# Recognition of a MaoC-family protein by a nanobody

The target was a MaoC family dehydratase N-terminal domain-containing protein from a Bdellovibrionales bacterium, possibly represented here by just one domain. Its binding site brought together an N-terminal loop, a partly acidic helix and strands bearing hydrophobic side chains.

Target sequence: METPPNMIDSDGITISQAEVDRFVAATRSEHLRGIPPTFLTIYRKSEFDLLNELQVNWRYLLHAEQEYEYLGPLTLNKEPVAVSKVVDQKERRRREEVMRFIKTETDFFIDDKLVAKGRSTFVVREPVEAA

Starting nanobody: QVQLQESGGGLVQSGGSLRLSCAASRNDADMVSGGWYRQAPGNQRELVASISQYSVTNYVDSVKGRFTISRDIAENTVYLQMNSLNPEDTAVYYCKGLIIWEDRLRDYWGKGTQVTVSS

A model of the two together, with the target as the first chain:
Amino acid sequence: METPPNMIDSDGITISQAEVDRFVAATRSEHLRGIPPTFLTIYRKSEFDLLNELQVNWRYLLHAEQEYEYLGPLTLNKEPVAVSKVVDQKERRRREEVMRFIKTETDFFIDDKLVAKGRSTFVVREPVEAA
Amino acid sequence: QVQLQESGGGLVQSGGSLRLSCAASRNDADMVSGGWYRQAPGNQRELVASISQYSVTNYVDSVKGRFTISRDIAENTVYLQMNSLNPEDTAVYYCKGLIIWEDRLRDYWGKGTQVTVSS
Repeated sequence: METPPNMIDSDGITISQAEVDRFVAATRSEHLRGIPPTFLTIYRKSEFDLLNELQVNWRYLLHAEQEYEYLGPLTLNKEPVAVSKVVDQKERRRREEVMRFIKTETDFFIDDKLVAKGRSTFVVREPVEAA
Repeated sequence: QVQLQESGGGLVQSGGSLRLSCAASRNDADMVSGGWYRQAPGNQRELVASISQYSVTNYVDSVKGRFTISRDIAENTVYLQMNSLNPEDTAVYYCKGLIIWEDRLRDYWGKGTQVTVSS
């Protein structure tokens, strides 16, 4: 294998009927037609890499909110590529804890074209330890 | 059209330093990741260094400890600081960027900048 290009790491998961069926079974969503609107939740590597770069303490991390905006169809037998970025950060310091609010936006591309945006809100509630 | 423009090349004595810069030609393009490649006469183009959107870097062994890749996200610019240059570093250096523009994610190449290291 030649030296890899400077690209975004992907989850390596193709949108296959098998993956869709597995997701449908695991989420008890057999009543939905086609690819479930929440199927993109399996593509989280770019977002996790972003959170690691921000040095969040995973022990205190809560995933508070998730939304998806669809701009085009998800296509079977294609692999979405996800690009995540921070769009807002706030910190509130309390006597016994520090709260970090992190909002991210993830762009999903199929065949190089933007098909969806995911928006996540994370809350990190980390205790303040006495020095 | 999005174009990448390299700068900072030139002639330098062995042991010297150069800093290469690579910028996208449009301010509505978002450079997600970047890299530097080089091609000496008679050779294939080879990766020198890359930097991901999360600032994870990778280097070919021959430049480790001498070259440093970095980027300025706000300026859509990727840099290569080249220290302790030797004549074997002589090559045309090319920037490659993974860029979001007009809702598409594509690779773009610069036109190259010559680096010549004299003994």

Residues are numbered sequentially along each chain, without an antibody scheme. All structures and binding effects described here were computed, and only experiment could confirm them.

Initially, the binder's CDR2 met the target's helix through Tyr54 and Ser55. In CDR1, Val32 rested on target Val83, while CDR3 covered target Ile8, Val83 and Phe109 and made backbone hydrogen bonds with Asp112 and Leu114. Each trial altered the incumbent, the best design up to that point.

## Trial 1: Q53G and Y54F

Once Q53G and Y54F were introduced, the predicted interaction weakened sharply. In CDR2, Gln53 had only grazed the target, whereas Tyr54 had lain against target Ser46, Asp49, Leu50 and Glu53 and hydrogen-bonded to the Ser46 backbone. The variant could not be placed reliably. Glycine may have loosened the loop, but the replacements could not be judged separately, and neither was kept.

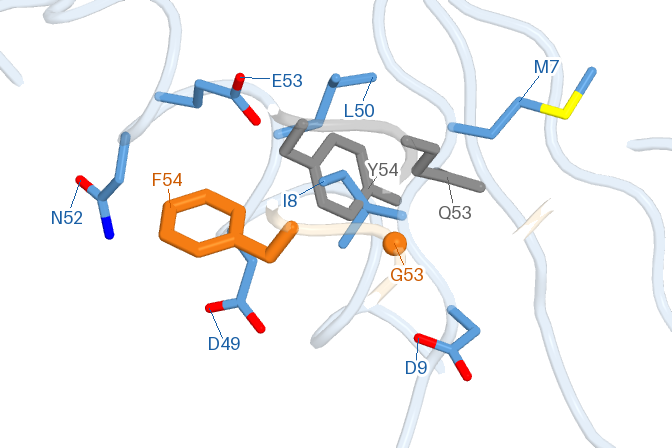
Y54F and Q53G near target Ile8, Asp49, Leu50 and Glu53, with old side chains gray, new ones orange and target residues blue. In every panel, a dashed line is a polar contact in that particular model; a bond that most other predictions lack is treated as absent in the text.

## Trial 2: S33G and I51L

After S33G and I51L, the binder was predicted to hold the target far more loosely than the incumbent did. Ser33 in CDR1 had brushed target Met7, and Ile51 in CDR2 had no lasting partner. Such sparse contacts did not explain why no dependable pose emerged, though altered loop support was one possibility. Both were discarded.

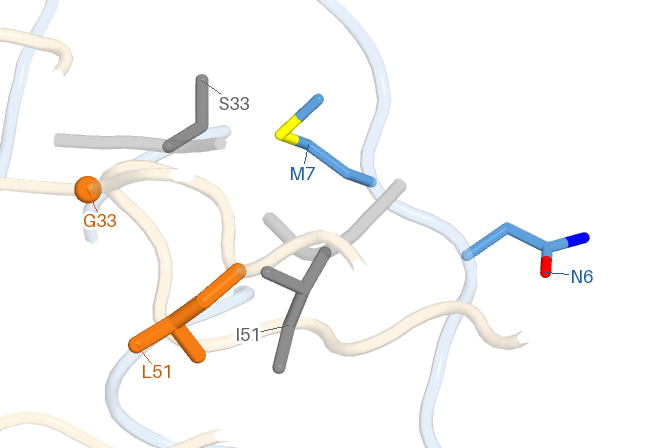
S33G and I51L with target Asn6 and Met7.

## Trial 3: Q53V and R104K

Q53V with R104K was computed to be strongly unfavorable. Valine shortened the binder's Gln53, which had skimmed target Ile8, Val83 and Ser84, and removed its amide. In CDR3, lysine preserved a positive charge beside target Lys113, presumably leaving any repulsion unrelieved. With no trustworthy arrangement to inspect, the cause remained open, and the incumbent stood.

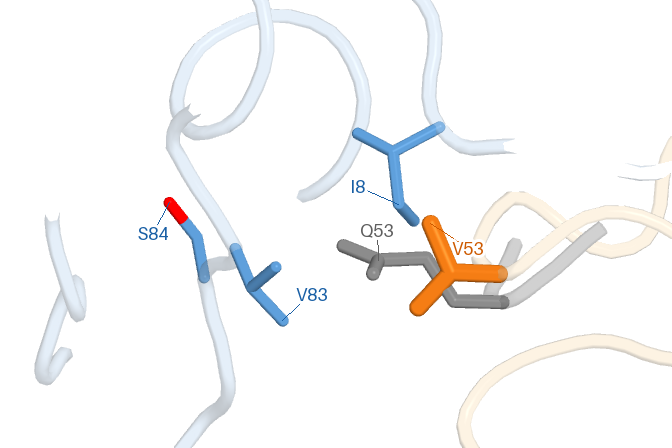
Q53V laid onto the earlier design's pose, beside target Ile8, Val83 and Ser84.

## Trial 4: G35A and L98Y

Were the binder to take on G35A and L98Y, essentially no change in binding would be expected. Ala35 in CDR1 reached target Met7, which glycine had not, and Tyr98 in CDR3 added Met7 to the Ile8 contact made by leucine. The binder's Gln53 gained a hydrogen bond to the target's Asp9 backbone, but its Tyr54 stopped packing against Glu53. Gains and losses may have cancelled, and the pair was not retained.

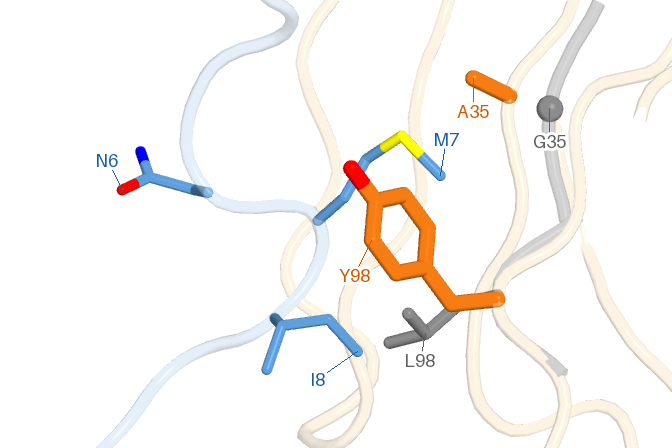
L98Y and G35A beside target Asn6, Met7 and Ile8.

## Trial 5: S52K and Y54F

The computed verdict on S52K and Y54F was improved binding. Ser52 in CDR2 had made no regular contact, but the longer, positively charged lysine formed salt bridges with target Asp9 and Asp49 and lay against Glu53. Phe54 gave up tyrosine's hydrogen bond to target Ser46 and settled against Leu50, Glu53, Leu54 and Val86, with its backbone hydrogen-bonded to Glu53. The binder's Asp30 also paired with target Lys85.

Charge complementarity and a greasier seat for the ring were both plausible contributors. Y54F had also appeared in trial 1, so its accompanying replacement evidently mattered. This variant became the incumbent.

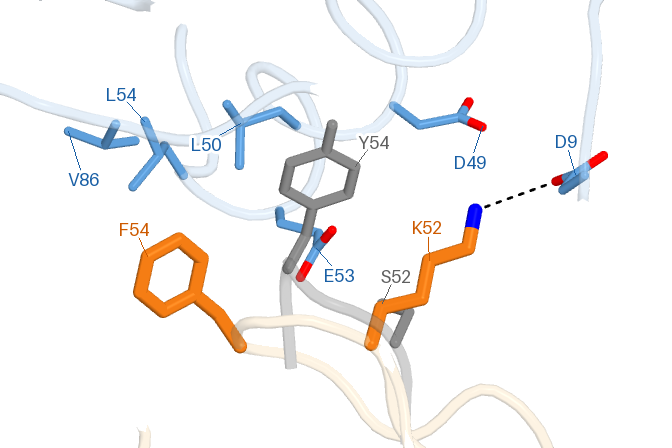
Y54F and S52K, with the old binder laid onto the new pose, among target Asp9, Asp49, Leu50, Glu53, Leu54 and Val86.

## Trial 6: S33A and R104F

Once S33A and R104F were introduced, the modelled interaction strengthened. Ala33 packed against target Met7, a nonpolar partner that serine had scarcely met. Phe104 kept arginine's contact with target Lys113 and added Asp112, without placing like charges together. Either change could have helped, and the gain came even though the binder's Ser55 lost its hydrogen bonding to target Glu53. Both were carried forward.

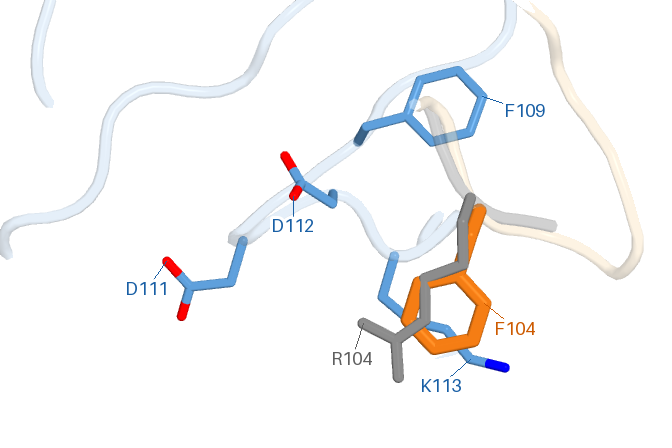
R104F beside target Phe109, Asp111, Asp112 and Lys113.

## Trial 7: G97I and D107F

After G97I and D107F, the binder's expected grip was much looser than the incumbent's. Its Gly97 and Asp107, both in CDR3, had lain at the fringe of target Met7. Bulky hydrophobic side chains might have crowded this region or reshaped the loop, but no credible pose was available to show it. Neither was adopted.

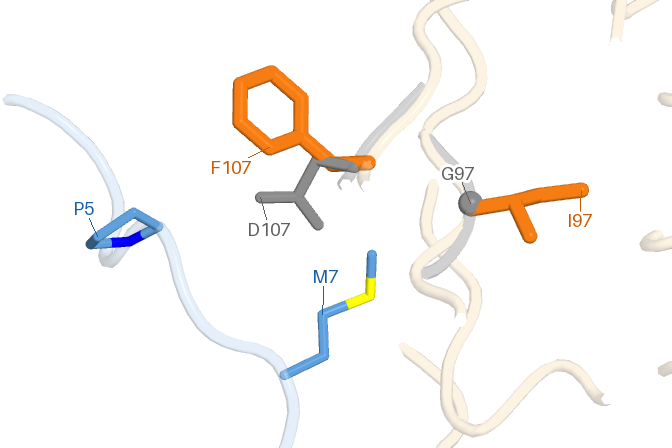
D107F and G97I laid onto the earlier design's pose, near target Pro5 and Met7.

## Trial 8: F54G and G97I

F54G with G97I was predicted to be unfavorable. Removing the binder's Phe54 ring reduced broad packing on the target's helix and Val86 to glancing contact with Leu50 and Glu53, a likely cost. Ile97 found no stable partner. The binder's Tyr37 and Gln44 made new contacts with the target's N-terminal loop, but the incumbent remained ahead. Because a pose survived, Ile97 alone seemed insufficient to explain trial 7.

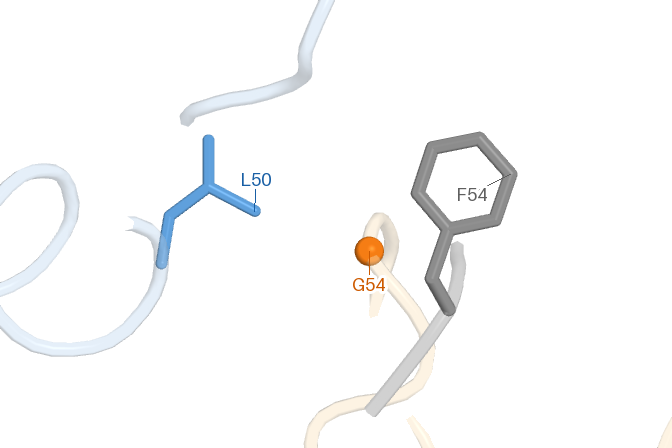
F54G near target Leu50, with the old binder laid onto the new pose.

## Trial 9: F104Y and L105Q

Were the binder to adopt F104Y and L105Q, a large loss of binding would be expected. Its Leu105 had rested on target Val83 and Phe109 while hydrogen-bonding, backbone to backbone, with Asp112. Glutamine offered a polar amide to that greasy patch, probably a greater disturbance than adding a hydroxyl to Phe104. The modelled complex was too uncertain to confirm this, and both were dropped.

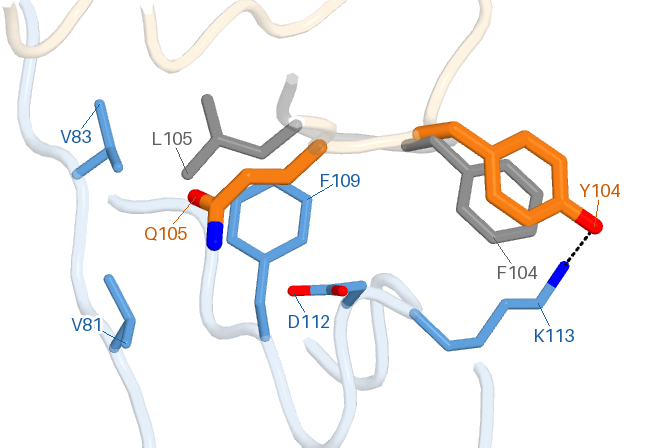
L105Q and F104Y with target Val81, Val83, Phe109, Asp112 and Lys113.

## Trial 10: S55R and F104Y

The predicted verdict on S55R and F104Y was roughly unchanged binding. Tyr104 lay against target Asp112 and Lys113 as phenylalanine had, which pointed to L105Q as the likelier problem in trial 9. Arg55 in CDR2 only brushed target Glu53, where serine had packed, and formed no salt bridge despite its opposite charge. The binder's Phe54 also lost its packing with Leu50 and Glu53. The incumbent was retained.

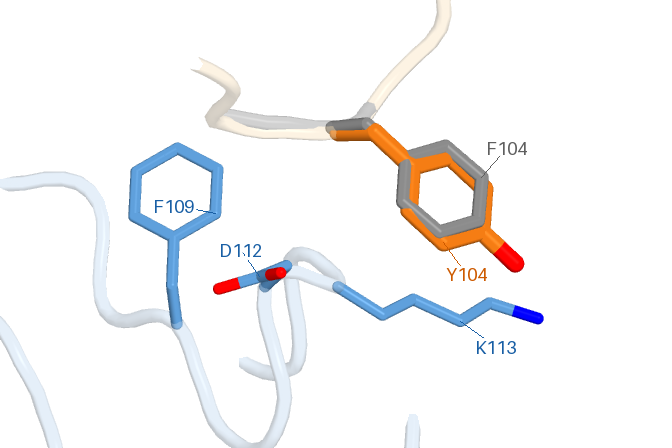
F104Y beside target Phe109, Asp112 and Lys113.

## Trial 11: M31I and V56G

Once M31I and V56G were introduced, the computed interaction grew stronger. Neither position, in CDR1 and CDR2 respectively, touched the target consistently before or after. The new contact was a backbone hydrogen bond between the binder's Gln53 and target Met7. An indirect effect on loop shape was conceivable, but the contacts did not reveal which replacement was responsible. Both entered the incumbent.

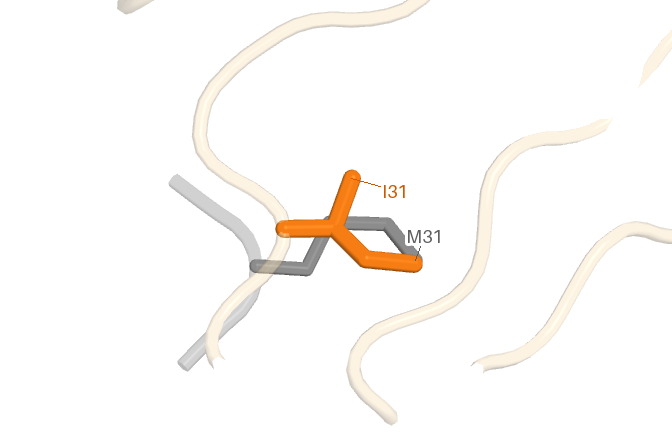
M31I, with no target residue close enough to be drawn.

## Trial 12: K52S and F54Y

After K52S and F54Y, which restored the starting residues, the binder was predicted to hold on more loosely than the incumbent. Lys52 had by then packed against target Met7 and Asp9 and formed a salt bridge with Asp9, whereas serine merely grazed Met7. Tyr54 kept phenylalanine's contacts with target Asp49 and Leu50 but not those with Glu53 and Ser84. The binder's Gln53 gained packing on target Ile8 but lost its hydrogen bond to the Ser84 backbone. The result agreed with trial 5, and the reversions were rejected.

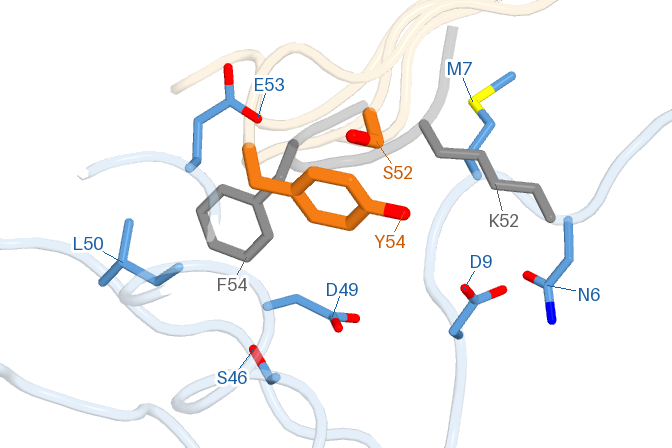
F54Y and K52S near target Met7, Asp9, Asp49, Leu50 and Glu53.

## Trial 13: K52S and F104R

K52S with F104R was unfavorable in the prediction. Ser52 again forfeited the salt bridge to target Asp9, and Arg104 exchanged phenylalanine's packing on Asp112 and Lys113 for a like charge near Lys113. A new hydrogen bond from the binder's Gln53 to the target's Ala82 backbone evidently did not compensate. Two setbacks sharing K52S suggested that the lysine mattered, although it was never tested alone. The incumbent stayed.

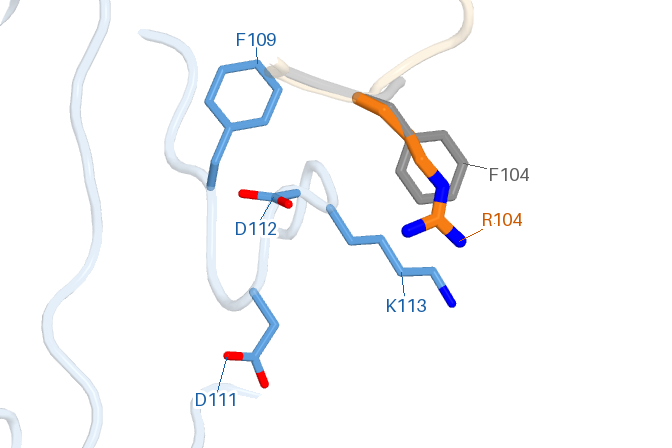
F104R beside target Phe109, Asp111, Asp112 and Lys113.

## Trial 14: V32I and S55G

Were the binder to take on V32I and S55G, predicted binding would stay about the same. Ile32 rested on target Val83 just as valine had, while the binder's Gln53 lost its own contact there. Gly55 surrendered only serine's faint touch on target Glu53. Both positions appeared tolerant of these modest changes, but neither replacement was kept.

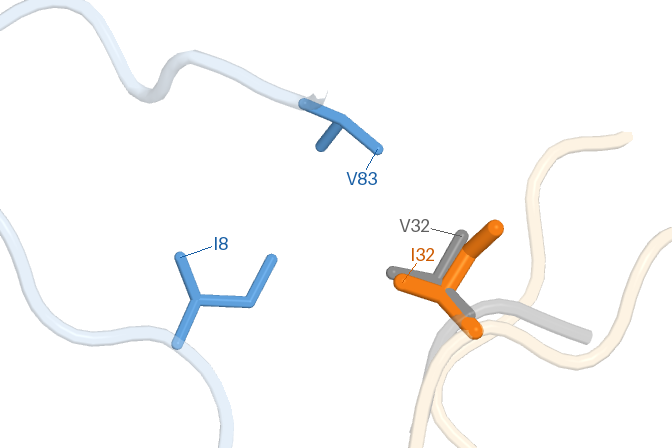
V32I beside target Ile8 and Val83.

## Trial 15: Q53T and L98V

The modelled verdict on Q53T and L98V was greatly reduced binding. The binder's Gln53 had become a hub, hydrogen-bonding with target Ser46 and the backbones of Met7 and Ser84 while packing on Val83. Its Leu98 had covered target Met7 and Ile8. The shorter, beta-branched threonine and valine probably could not span the same distances, though no convincing pose was obtained. Both were set aside.

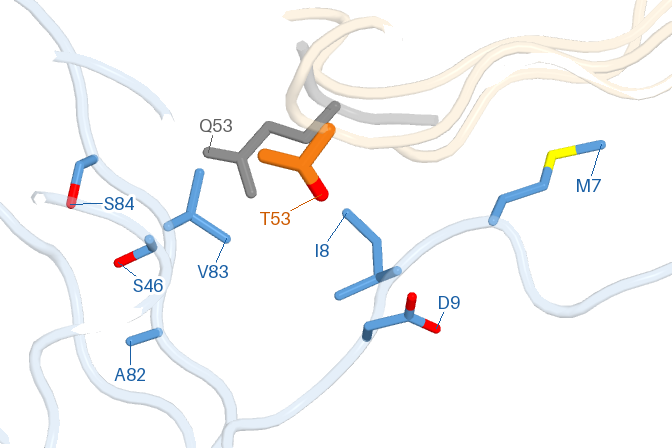
Q53T among target Met7, Ile8, Ser46, Val83 and Ser84.

## Trial 16: F104K and L105Y

Once F104K and L105Y were introduced, the predicted interaction weakened severely. Lysine put a positive charge where the binder's Phe104 had lain on target Asp112 and Lys113. Tyrosine brought a larger, hydroxyl-bearing ring to the patch of target Val81, Val83 and Phe109 occupied by Leu105. Repulsion and crowding were both possible, but the variant's position could not be established. The incumbent was unchanged.

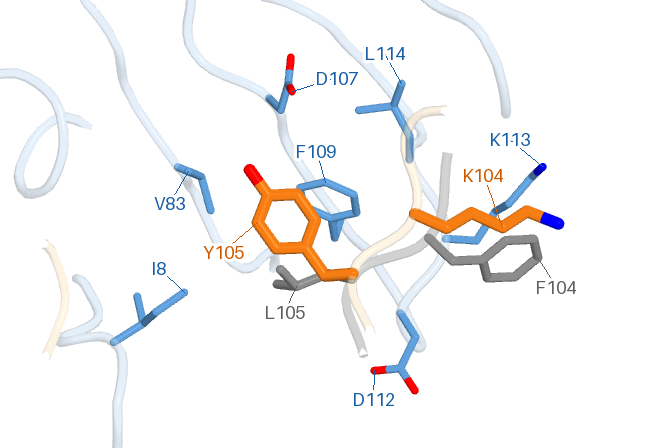
L105Y and F104K laid onto the earlier design's pose, near target Val83, Phe109, Asp112 and Lys113.

## The resulting design

The best design came from trial 11 and carried M31I, S33A, S52K, Y54F, V56G and R104F. It was predicted to bind far better than the starting nanobody, with moderate confidence in its interface.

Final sequence: QVQLQESGGGLVQSGGSLRLSCAASRNDADIVAGGWYRQAPGNQRELVASIKQFSGTNYVDSVKGRFTISRDIAENTVYLQMNSLNPEDTAVYYCKGLIIWEDFLRDYWGKGTQVTVSS

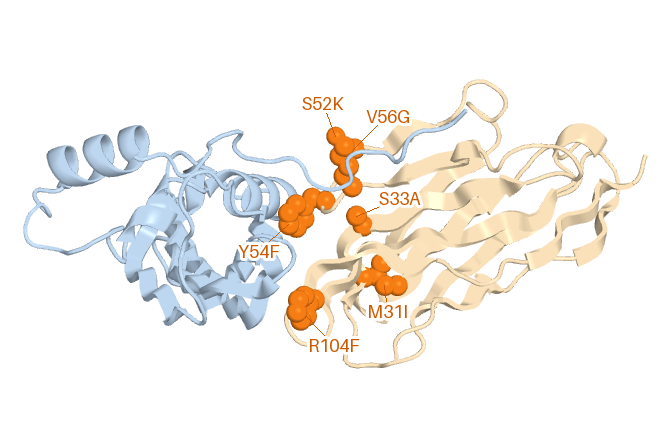
The whole final complex, with the target pale blue, the binder pale orange and side chains that differ from the start as orange spheres.

## What the target asked of a binder

In CDR2, the predictions favored Lys52 beside target Asp9, a long, polar Gln53 linking the N-terminal loop, helix and strand, and Phe54 against the helix around Leu50. The binder's Ala33, Lys96 and Leu98 gathered around target Met7, and framework Leu47 met Glu2 and Pro5. Nonpolar side chains at binder positions 32, 100 and 105 covered the target patch around Val83 and Phe109. At position 104, an uncharged aromatic ring suited the neighborhood of target Lys113, flanked by backbone hydrogen bonds from the binder's Asp103 and Leu105 to target Leu114 and Asp112. Ile31 and Gly56 accompanied a predicted gain without steady contacts of their own.

The predictions disfavored shortening binder residues 52 or 53, removing the ring at 54, placing a positive charge at 104, and exchanging Leu105 for glutamine or tyrosine. Since every trial paired two replacements, these preferences remained inferences about the individual positions.